Antibody design against a Peptoniphilus thioredoxin

The starting design was an antibody Fv modelled against a thiol-disulfide isomerase and thioredoxin from Peptoniphilus. All structures and outcomes here are computed predictions, untested by experiment. Numbering runs sequentially along each chain, not by an antibody scheme.

Target sequence: MRNLQKIESFILENKYVLLYFGTETCSVCHGLKPQVQKLLSEYPMIKEKFIWVDDISEIRGQFQLFTFPVLIMYVEGKEFFRMARFVPIVELKEKLDRIMELSN

Starting design: VH: QVQLLESGGKLVKPGGSLRLSCAASGFTFSDYLMIWIRQAPGKGLEWISYIELGGGNTIYADSLMGRFTISRDNAKNSLYLQMNSLRTEDTAVYYCARFALIPAGPGNVTFLYDHWGQGTLVTVSS VL: DIVMTQSPLSLPVTPGEPASISCRSSQSVRTFLGKQLLEWYLQKPGQSPQLLIYLASNRFSGVPDRFSGSGSGTDFTLKISRVEAEDAGVYYCMQSLSNKATFGGGTKVEIK

Computed backbone of the complex, before any changes:
């Protein structure tokens, strides 16, 4: 993904956004993606986008991506949390549930 | 309790090689990105390199011209900098630093160099 | 690379007086979502650098209220409202937007 403006618009136009960053060569990134997709099916209010970045993409600096995978949760355009490298699905679910509780 | 201690700095002739070490304690070393930063005598700070948690991704300042290699041994809680083809302009105090995610609330999540070592002096002179 | 330019290079200050340090970047250090990836460090004589301000305006843990940061995009300021003797040292700004962080040249604050 090279179009930062599209990603920015996605984050700003939706109340709840989860971004998933990976690279083509990251096998953990490919293996984790379906688990995240399955979890997010329980949260239809969260809009997700899966983004594969190359080595020199300016996306890495804009989103401070120093290892992979990275999951970043935005609420009303603000980063609430991120998880990087090791992403236990149970921990991700707990963080998402906490955000849904605080938003009510 | 976070402690970072650099070692290995000494006087080396131009063209020589030197390996610096940074011993970490008081935290789970394998959970953190690590960096090297140097400071020539009487000069400012210069970022050199970082290394990710598992050691697979590394980035270097262009000024190093491929002469330095960052590495880590998570089992030994140690960070390394292998310096080859040393030049007089490489004379500096070399610091290691921990590069940490700081979850300071909505909109304030970022990575910071939150702890620095004391530095080790490398002198490259004839 | 993003070039960081600080002024002044040297700043003698009478204790109790305010101090102001400028940092300018060759290009914006603001992310598309509005984070100002700009930090301030203090290196006291004989010590390693210590973090003062992050994201342009947030004080790091343990940093006194007399330190404040402001600015956006390419123009940033660090202010010390009432300088104390322990504030002597060299102050550096740093950008972290690019894959390769860069520091300003430093501002030496001397207590007179």
């Amino acid at each position: 993904m090279r179009n930062l403006q599209k990603i920015e618009s996605f984050i700003l136009e939706n109340k709840y956004v989860l971004l998933y960053f990976g690279t083509e060569t990251c096998s953990v990134c490919h293996g984790l993606k379906p688990q995240v997709q399955k979890l997010l099916s329980e949260y239809p209010m969260i809009k997700e986008k899966f983004i594969w970045v190359d080595d020199i993409s300016e996306i890495r600096g804009q989103f401070q991506l120093f290892t992979f995978p990275v999951l970043i949760m935005y609420v009303e355009g603000k980063e609430f949390f991120r998880m990087a490298r090791f992403v236990p699905i149970v921990e991700l679910k707990e963080k998402l549930d906490r955000i849904m509780e605080l938003s009510n | 309790q976070v402690q970072l201690l650099e070692s290995g700095g000494k006087l080396v002739k131009p063209g020589g090689s030197l390996r610096l070490s940074c011993a970490a304690s008081g935290f789970t070393f394998s959970d953190y990105l690590m960096i090297w930063i140097r400071q020539a005598p009487g000069k400012g700070l210069e970022w050199i390199s970082y290394i990710e948690l598992g050691g697979g991704n590394t980035i270097y300042a262009d000024s190093l011209m491929g002469r330095f290699t960052i590495s880590r041994d998570n089992a030994k809680n140690s960070l390394y900098l292998q310096m080859n083809s040393l030049r007089t302009e490489d004379t500096a105090v070399y610091y290691c630093a921990r590069f940490a995610l700081i979850p300071a609330g909505p909109g304030n999540v970022t990575f910071l160099y939150d702890h620095w070592g004391q530095g080790t002096l490398v002198t490259v002179s004839s | 690379d993003i070039v960081m330019t600080q002024s002044p290079l040297s700043l003698p200050v009478t204790p109790g007086e305010p101090a102001s340090i400028s940092c300018r970047s060759s290009q914006s250090v603001r992310t598309f979502l509005g984070k100002q990836l700009l930090e301030w460090y203090l290196q006291k004589p004989g010590q390693s650098p210590q973090l003062l301000i992050y994201l342009a305006s947030n004080r790091f843990s343990g940093v006194p209220d007399r330190f404040s940061g402001s600015g956006s995009g390419t123009d940033f300021t660090l202010k010390i409202s009432r300088v104390e003797a322990e504030d002597a040292g060299v102050y550096y700004c740093m950008q972290s937007l690019s894959n390769k962080a860069t520091f300003g040249g430093g501002t030496k604050v001397e207590i007179k």

Heavy-chain Leu33, Tyr50, Phe99 and Phe111 surrounded the target's loop residue Phe66, while heavy-chain CDR-H3 ran along the strand bearing target Glu79 to Arg82. Light-chain CDR-L1 lay against the target's helices, with light-chain Leu33 on Ile11, Leu12 and the strand residue Tyr74. Each variant was compared with the parent sequence, the best design up to that point.

The first variant changed heavy-chain Phe111 to Tyr in CDR-H3, where Phe had packed against target Gln64, Phe66 and Arg82. The calculation favored it, and it became the parent sequence. Tyr kept only the Phe66 contact, so the contacts did not explain the gain.

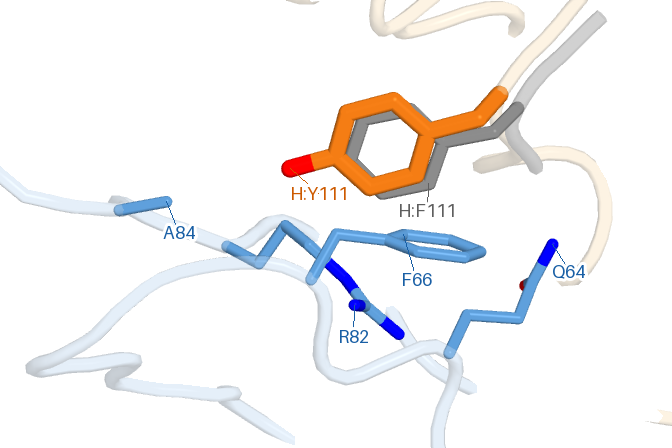
Heavy-chain Phe111 (old side chain, gray) to Tyr (new, orange), with target Gln64, Phe66 and Arg82 in blue. The close-ups each come from a single predicted structure, whose polar contacts are dashed; the text follows the consensus of the predictions, so the two can differ.

Light-chain Asn99 to Tyr replaced a CDR-L3 residue that grazed target Arg60 and Gly61. The calculation was indifferent, and Asn stayed. Tyr reached target Phe66, which was perhaps well enough covered already.

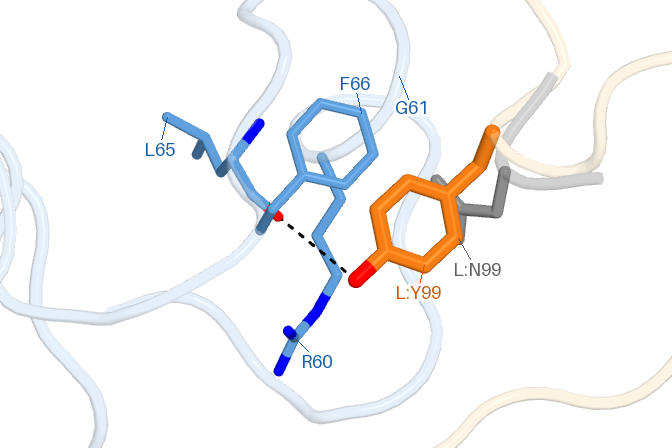
Light-chain Asn99 to Tyr, with target Arg60, Gly61 and Phe66.

Heavy-chain Leu101 to Asp altered a CDR-H3 residue resting on target Arg82. This was strongly disfavored. Asp formed no salt bridge and only brushed target Arg85, while heavy-chain Gly107 lost its backbone hydrogen bond to target Glu79. Arginine's long side chain offers a packing surface, which probably suited Leu better than a short carboxylate.

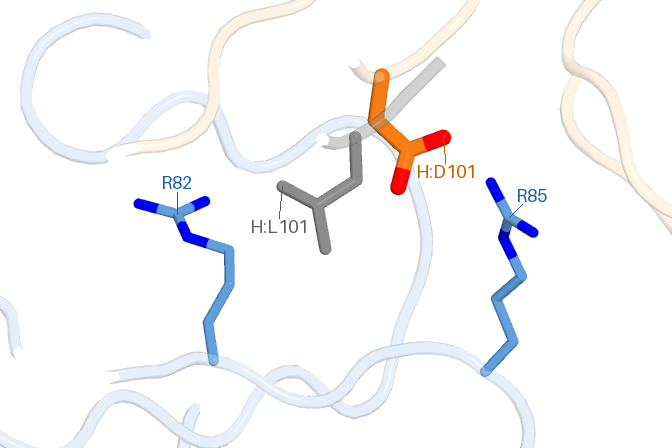
Heavy-chain Leu101 to Asp, with target Arg82 and Arg85.

The next variant combined heavy-chain Thr110 to Val, light-chain Phe32 to Arg and light-chain Ser96 to Arg. Thr110 had hydrogen-bonded to target Gln64, Phe32 had packed on target Leu4, Glu8 and Gln62, and Ser96 had no lasting contact. The calculation favored the set, and all three were carried forward. Arg32 kept Phe's contacts and added a salt bridge to Glu8, while Arg96 hydrogen-bonded to Gln64, which Val110 had released. Charge pairing plausibly helped, but no single mutation could be credited.

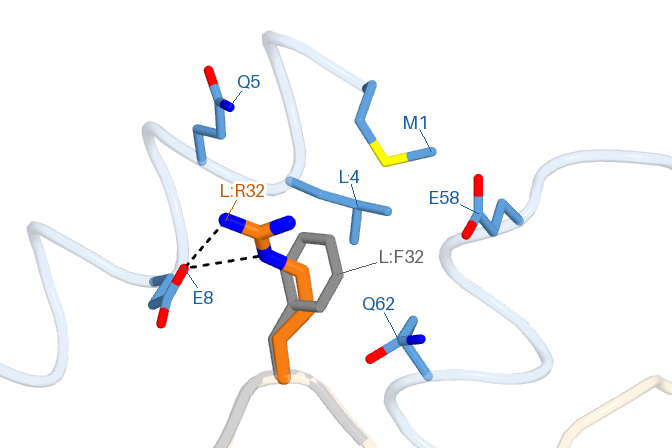
Light-chain Phe32 to Arg, with target Leu4, Glu8 and Gln62.

Light-chain Leu33 to Glu put a charge where Leu touched target Ile11, Leu12, Tyr74 and now Phe63. The variant was heavily disfavored. Glu hydrogen-bonded to Tyr74 but left the other residues and lay near the like-charged target Glu79, and heavy-chain CDR-H3 lost contacts with the strand. This greasy patch probably accommodated a negative charge poorly.

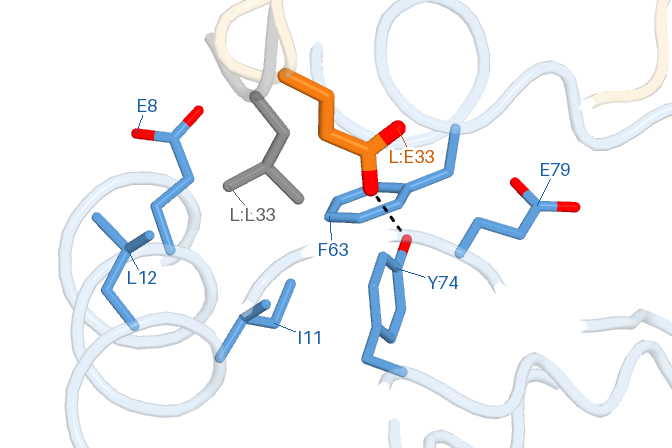
Light-chain Leu33 to Glu, with target Ile11, Leu12, Tyr74 and Glu79.

Light-chain Leu33 to Pro changed the same contact with the hydrophobic patch. It too was disfavored by a wide margin. Pro merely skimmed target Gln62, and the same heavy-chain contacts disappeared. Though nonpolar, it was probably too short and may have distorted the loop.

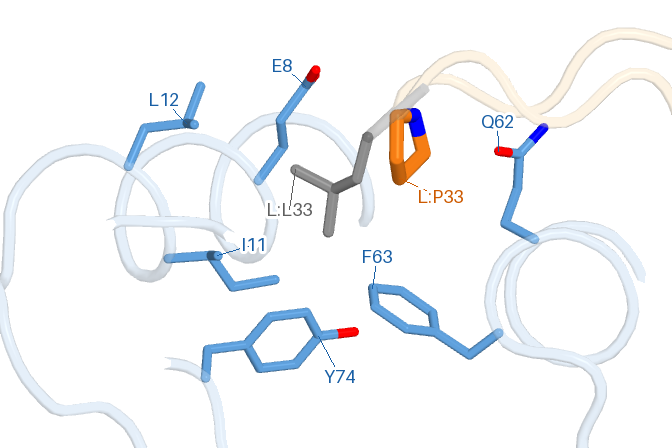
Light-chain Leu33 to Pro, with target Ile11, Leu12, Gln62 and Tyr74.

Heavy-chain Tyr111 to Trp, light-chain Thr31 to Lys and light-chain Leu33 to Phe came together, replacing residues on target Phe66, Gln62 and the hydrophobic patch, respectively. The calculation strongly disfavored them. No reliable binding arrangement emerged; crowding by larger side chains was possible, but blame could not be assigned.

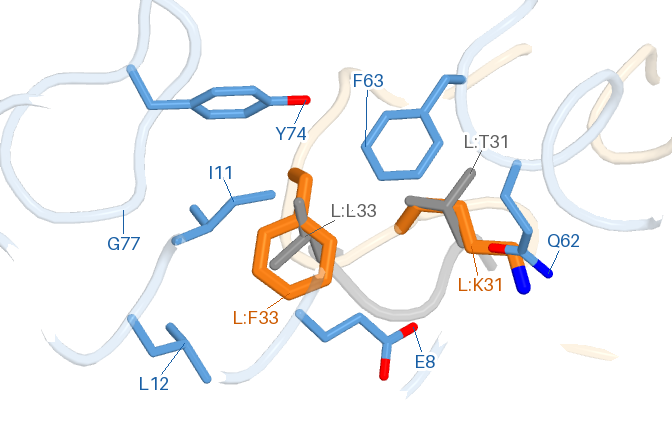
Light-chain Leu33 to Phe and Thr31 to Lys, with target Ile11, Gln62 and Tyr74.

Heavy-chain Glu52 to Asn altered a CDR-H2 residue that hydrogen-bonded to target Thr67 and, in the parent sequence, formed a salt bridge with target Arg85. It was sharply disfavored. Asn held neither partner, presumably being too short and uncharged. Heavy-chain Asp31 paired with Arg85 instead, without making up the loss.

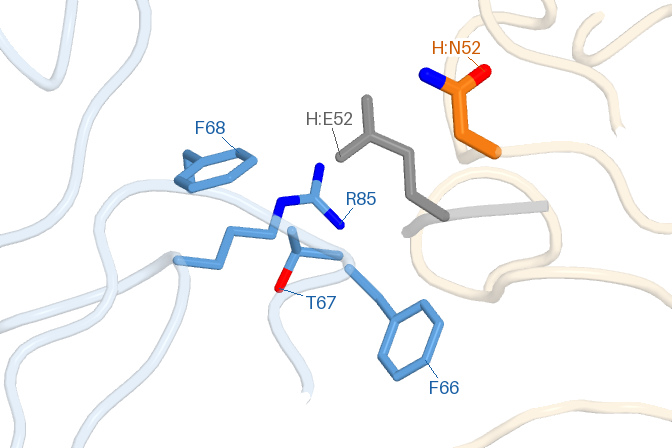
Heavy-chain Glu52 to Asn, with target Thr67 and Arg85.

Another variant joined heavy-chain Val109 to Trp with light-chain Arg32 to Lys and Leu33 to Ile. Val109 had rested on target Glu79 and Arg82, Arg32 had paired with target Glu8, and Leu33 had covered the hydrophobic patch. The combination was strongly disfavored. Trp shifted to target Phe81 and Arg82, Lys lacked the salt bridge, and Ile missed target Ile11 and Leu12. Any of these could have mattered.

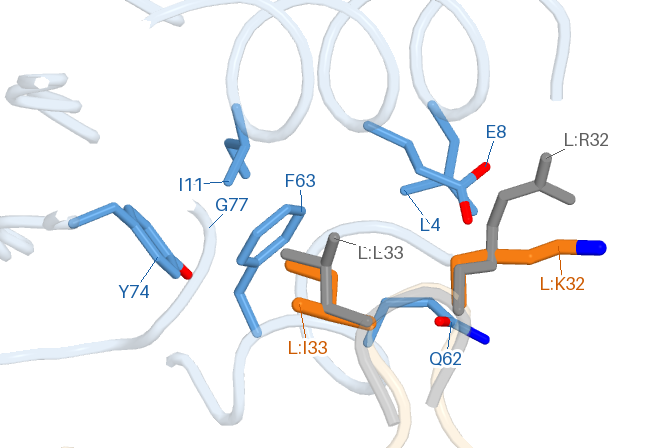
Light-chain Leu33 to Ile and Arg32 to Lys, with target Glu8, Ile11, Phe63 and Tyr74.

Heavy-chain Gly107 to Leu added a side chain where CDR-H3 hydrogen-bonded, backbone to backbone, with target Glu79. The calculation disfavored this heavily. Leu packed on target Phe80 and Arg98, but the hydrogen bond and neighboring heavy-chain Pro106 and Val109 contacts were lost. Glycine probably let the loop approach the strand closely.

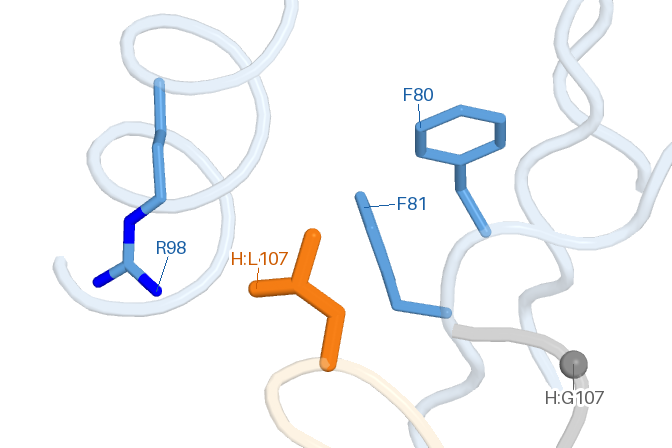
Heavy-chain Gly107 to Leu, with the old binder laid onto the new pose near target Phe80 and Arg98.

Light-chain Thr31 to Gln lengthened a CDR-L1 residue lying against target Gln62. The variant was disfavored by a large margin. Gln hydrogen-bonded to that residue's backbone, yet heavy-chain CDR-H3 lost contacts with target Glu79 and Phe80. The longer side chain may have shifted the whole Fv.

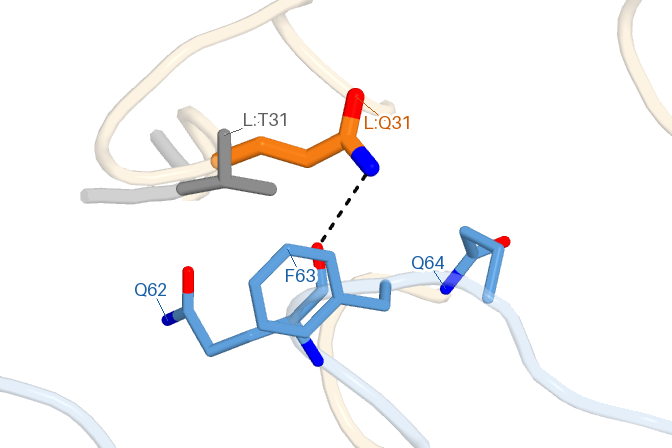
Light-chain Thr31 to Gln, with target Gln62, Phe63 and Gln64.

Light-chain Arg96 to Gln replaced the CDR-L3 residue hydrogen-bonded to target Gln64. It was neither favored nor disfavored, so Arg remained. Gln lost those bonds and only grazed target Phe66, suggesting that they contributed little.

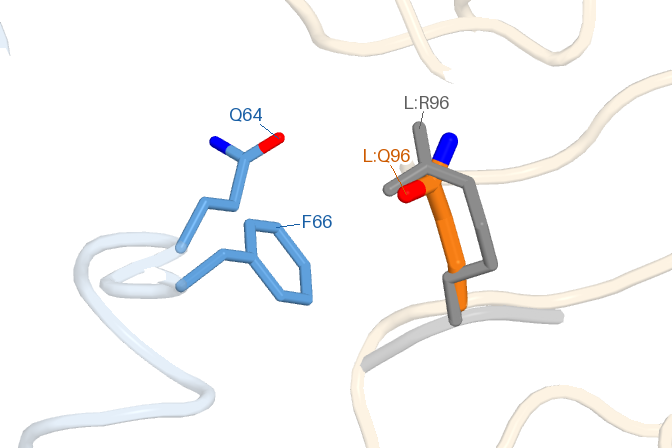
Light-chain Arg96 to Gln, with target Gln64 and Phe66.

Heavy-chain Tyr50 to Met, heavy-chain Glu52 to Arg and light-chain Leu33 to Phe altered contacts with target Phe66, with Thr67 and Arg85, and with the hydrophobic patch, respectively. Together they were strongly disfavored. The complex could not be placed with confidence. Repulsion between the new Arg and target Arg85 was one plausible cause, though it was not isolated.

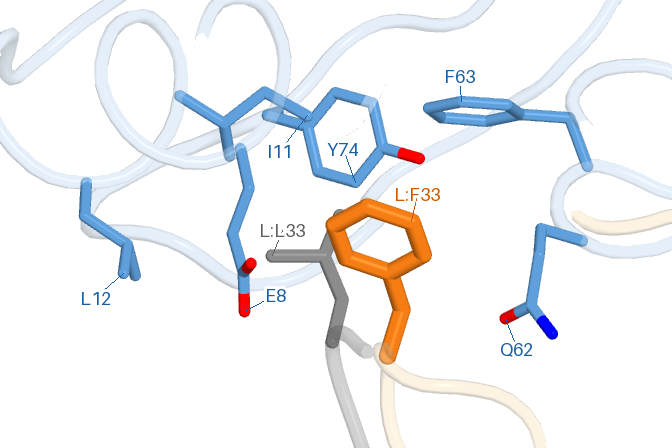
Light-chain Leu33 to Phe, with target Ile11, Leu12, Phe63 and Tyr74.

Heavy-chain Tyr50 to Thr removed a CDR-H2 ring that packed on target Phe66. This was favored by the calculation and entered the parent sequence. Thr scarcely reached Phe66, but heavy-chain Ile59 now packed on it and heavy-chain Asn57 hydrogen-bonded to its backbone. The smaller residue probably let CDR-H2 settle closer.

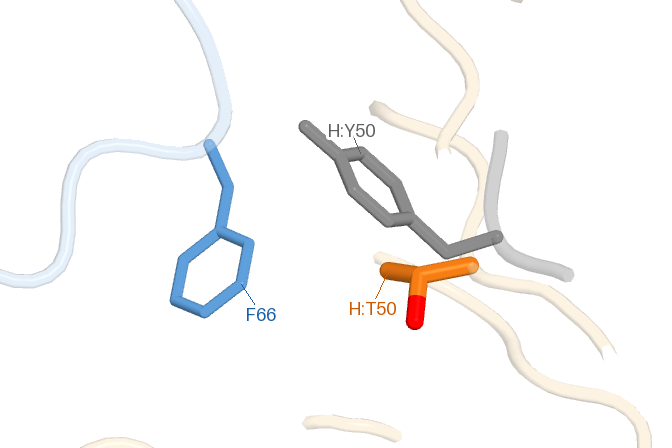
Heavy-chain Tyr50 to Thr, with target Phe66.

Heavy-chain Tyr111 to Val removed another ring from beside target Phe66. The calculation strongly disfavored it. No dependable arrangement was found, suggesting that this position needed the reach or flat face of Phe or Tyr.

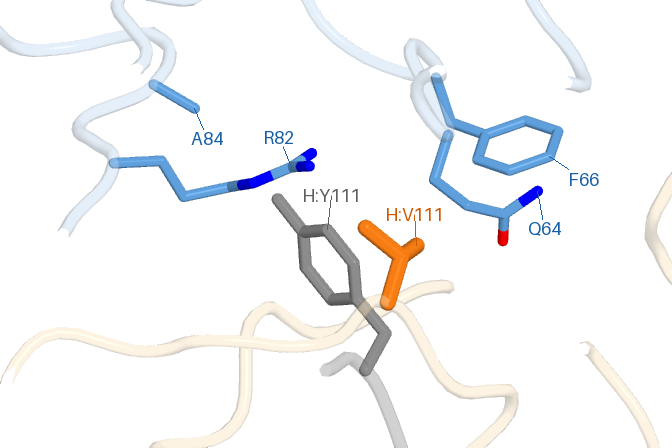
Heavy-chain Tyr111 to Val, with target Gln64, Phe66 and Arg82.

Light-chain Leu33 to Met changed the residue covering target Ile11, Leu12, Phe63 and Tyr74. The calculation showed no clear preference, and Leu was kept. Met packed on target Glu8, Ile11 and Leu12, so a flexible nonpolar chain apparently served about as well.

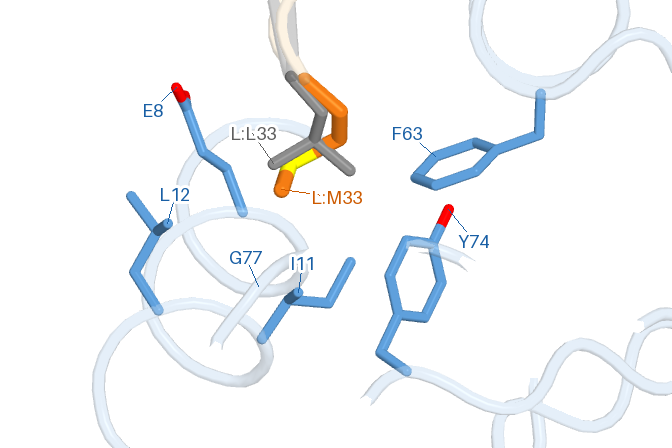
Light-chain Leu33 to Met, with target Glu8, Ile11, Leu12 and Tyr74.

The best design carried heavy-chain Tyr50 to Thr, Thr110 to Val and Phe111 to Tyr, with light-chain Phe32 to Arg and Ser96 to Arg. It was strongly favored over the start, and its interface was predicted with confidence.

Final design: VH: QVQLLESGGKLVKPGGSLRLSCAASGFTFSDYLMIWIRQAPGKGLEWISTIELGGGNTIYADSLMGRFTISRDNAKNSLYLQMNSLRTEDTAVYYCARFALIPAGPGNVVYLYDHWGQGTLVTVSS VL: DIVMTQSPLSLPVTPGEPASISCRSSQSVRTRLGKQLLEWYLQKPGQSPQLLIYLASNRFSGVPDRFSGSGSGTDFTLKISRVEAEDAGVYYCMQRLSNKATFGGGTKVEIK

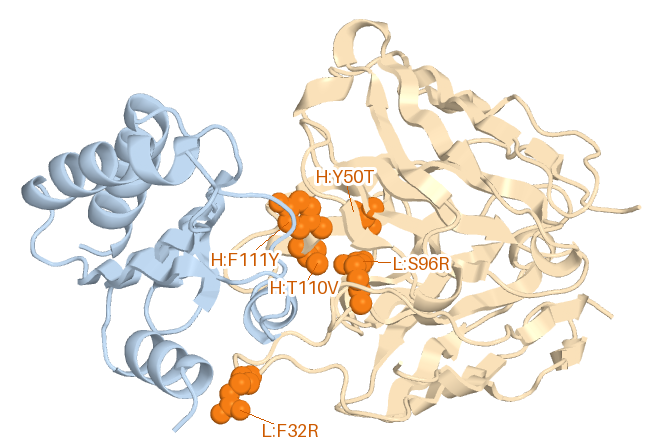
The final complex, with the target pale blue, the binder pale orange and side chains differing from the start as orange spheres.

Overall, the predictions favored enclosing target Phe66 with Tyr at heavy-chain 111 and the smaller Thr at heavy-chain 50. They favored Leu or Met at light-chain 33 against target Ile11 and Leu12, Glu at heavy-chain 52 for Thr67 and Arg85, Leu at heavy-chain 101 on Arg82, and Gly at heavy-chain 107 beside Glu79. Arg at light-chain 32, facing target Glu8, was supported only as part of a set, while light-chain 96 and 99 tolerated the replacements tried.

The changes to avoid were an acid or Pro at light-chain 33, Gln for light-chain Thr31, and, in the heavy chain, Asn at 52, Asp at 101, bulk at 107 and loss of the ring at 111. A new local contact was a poor trade whenever heavy-chain CDR-H3 lost its backbone hydrogen bond to the target's strand.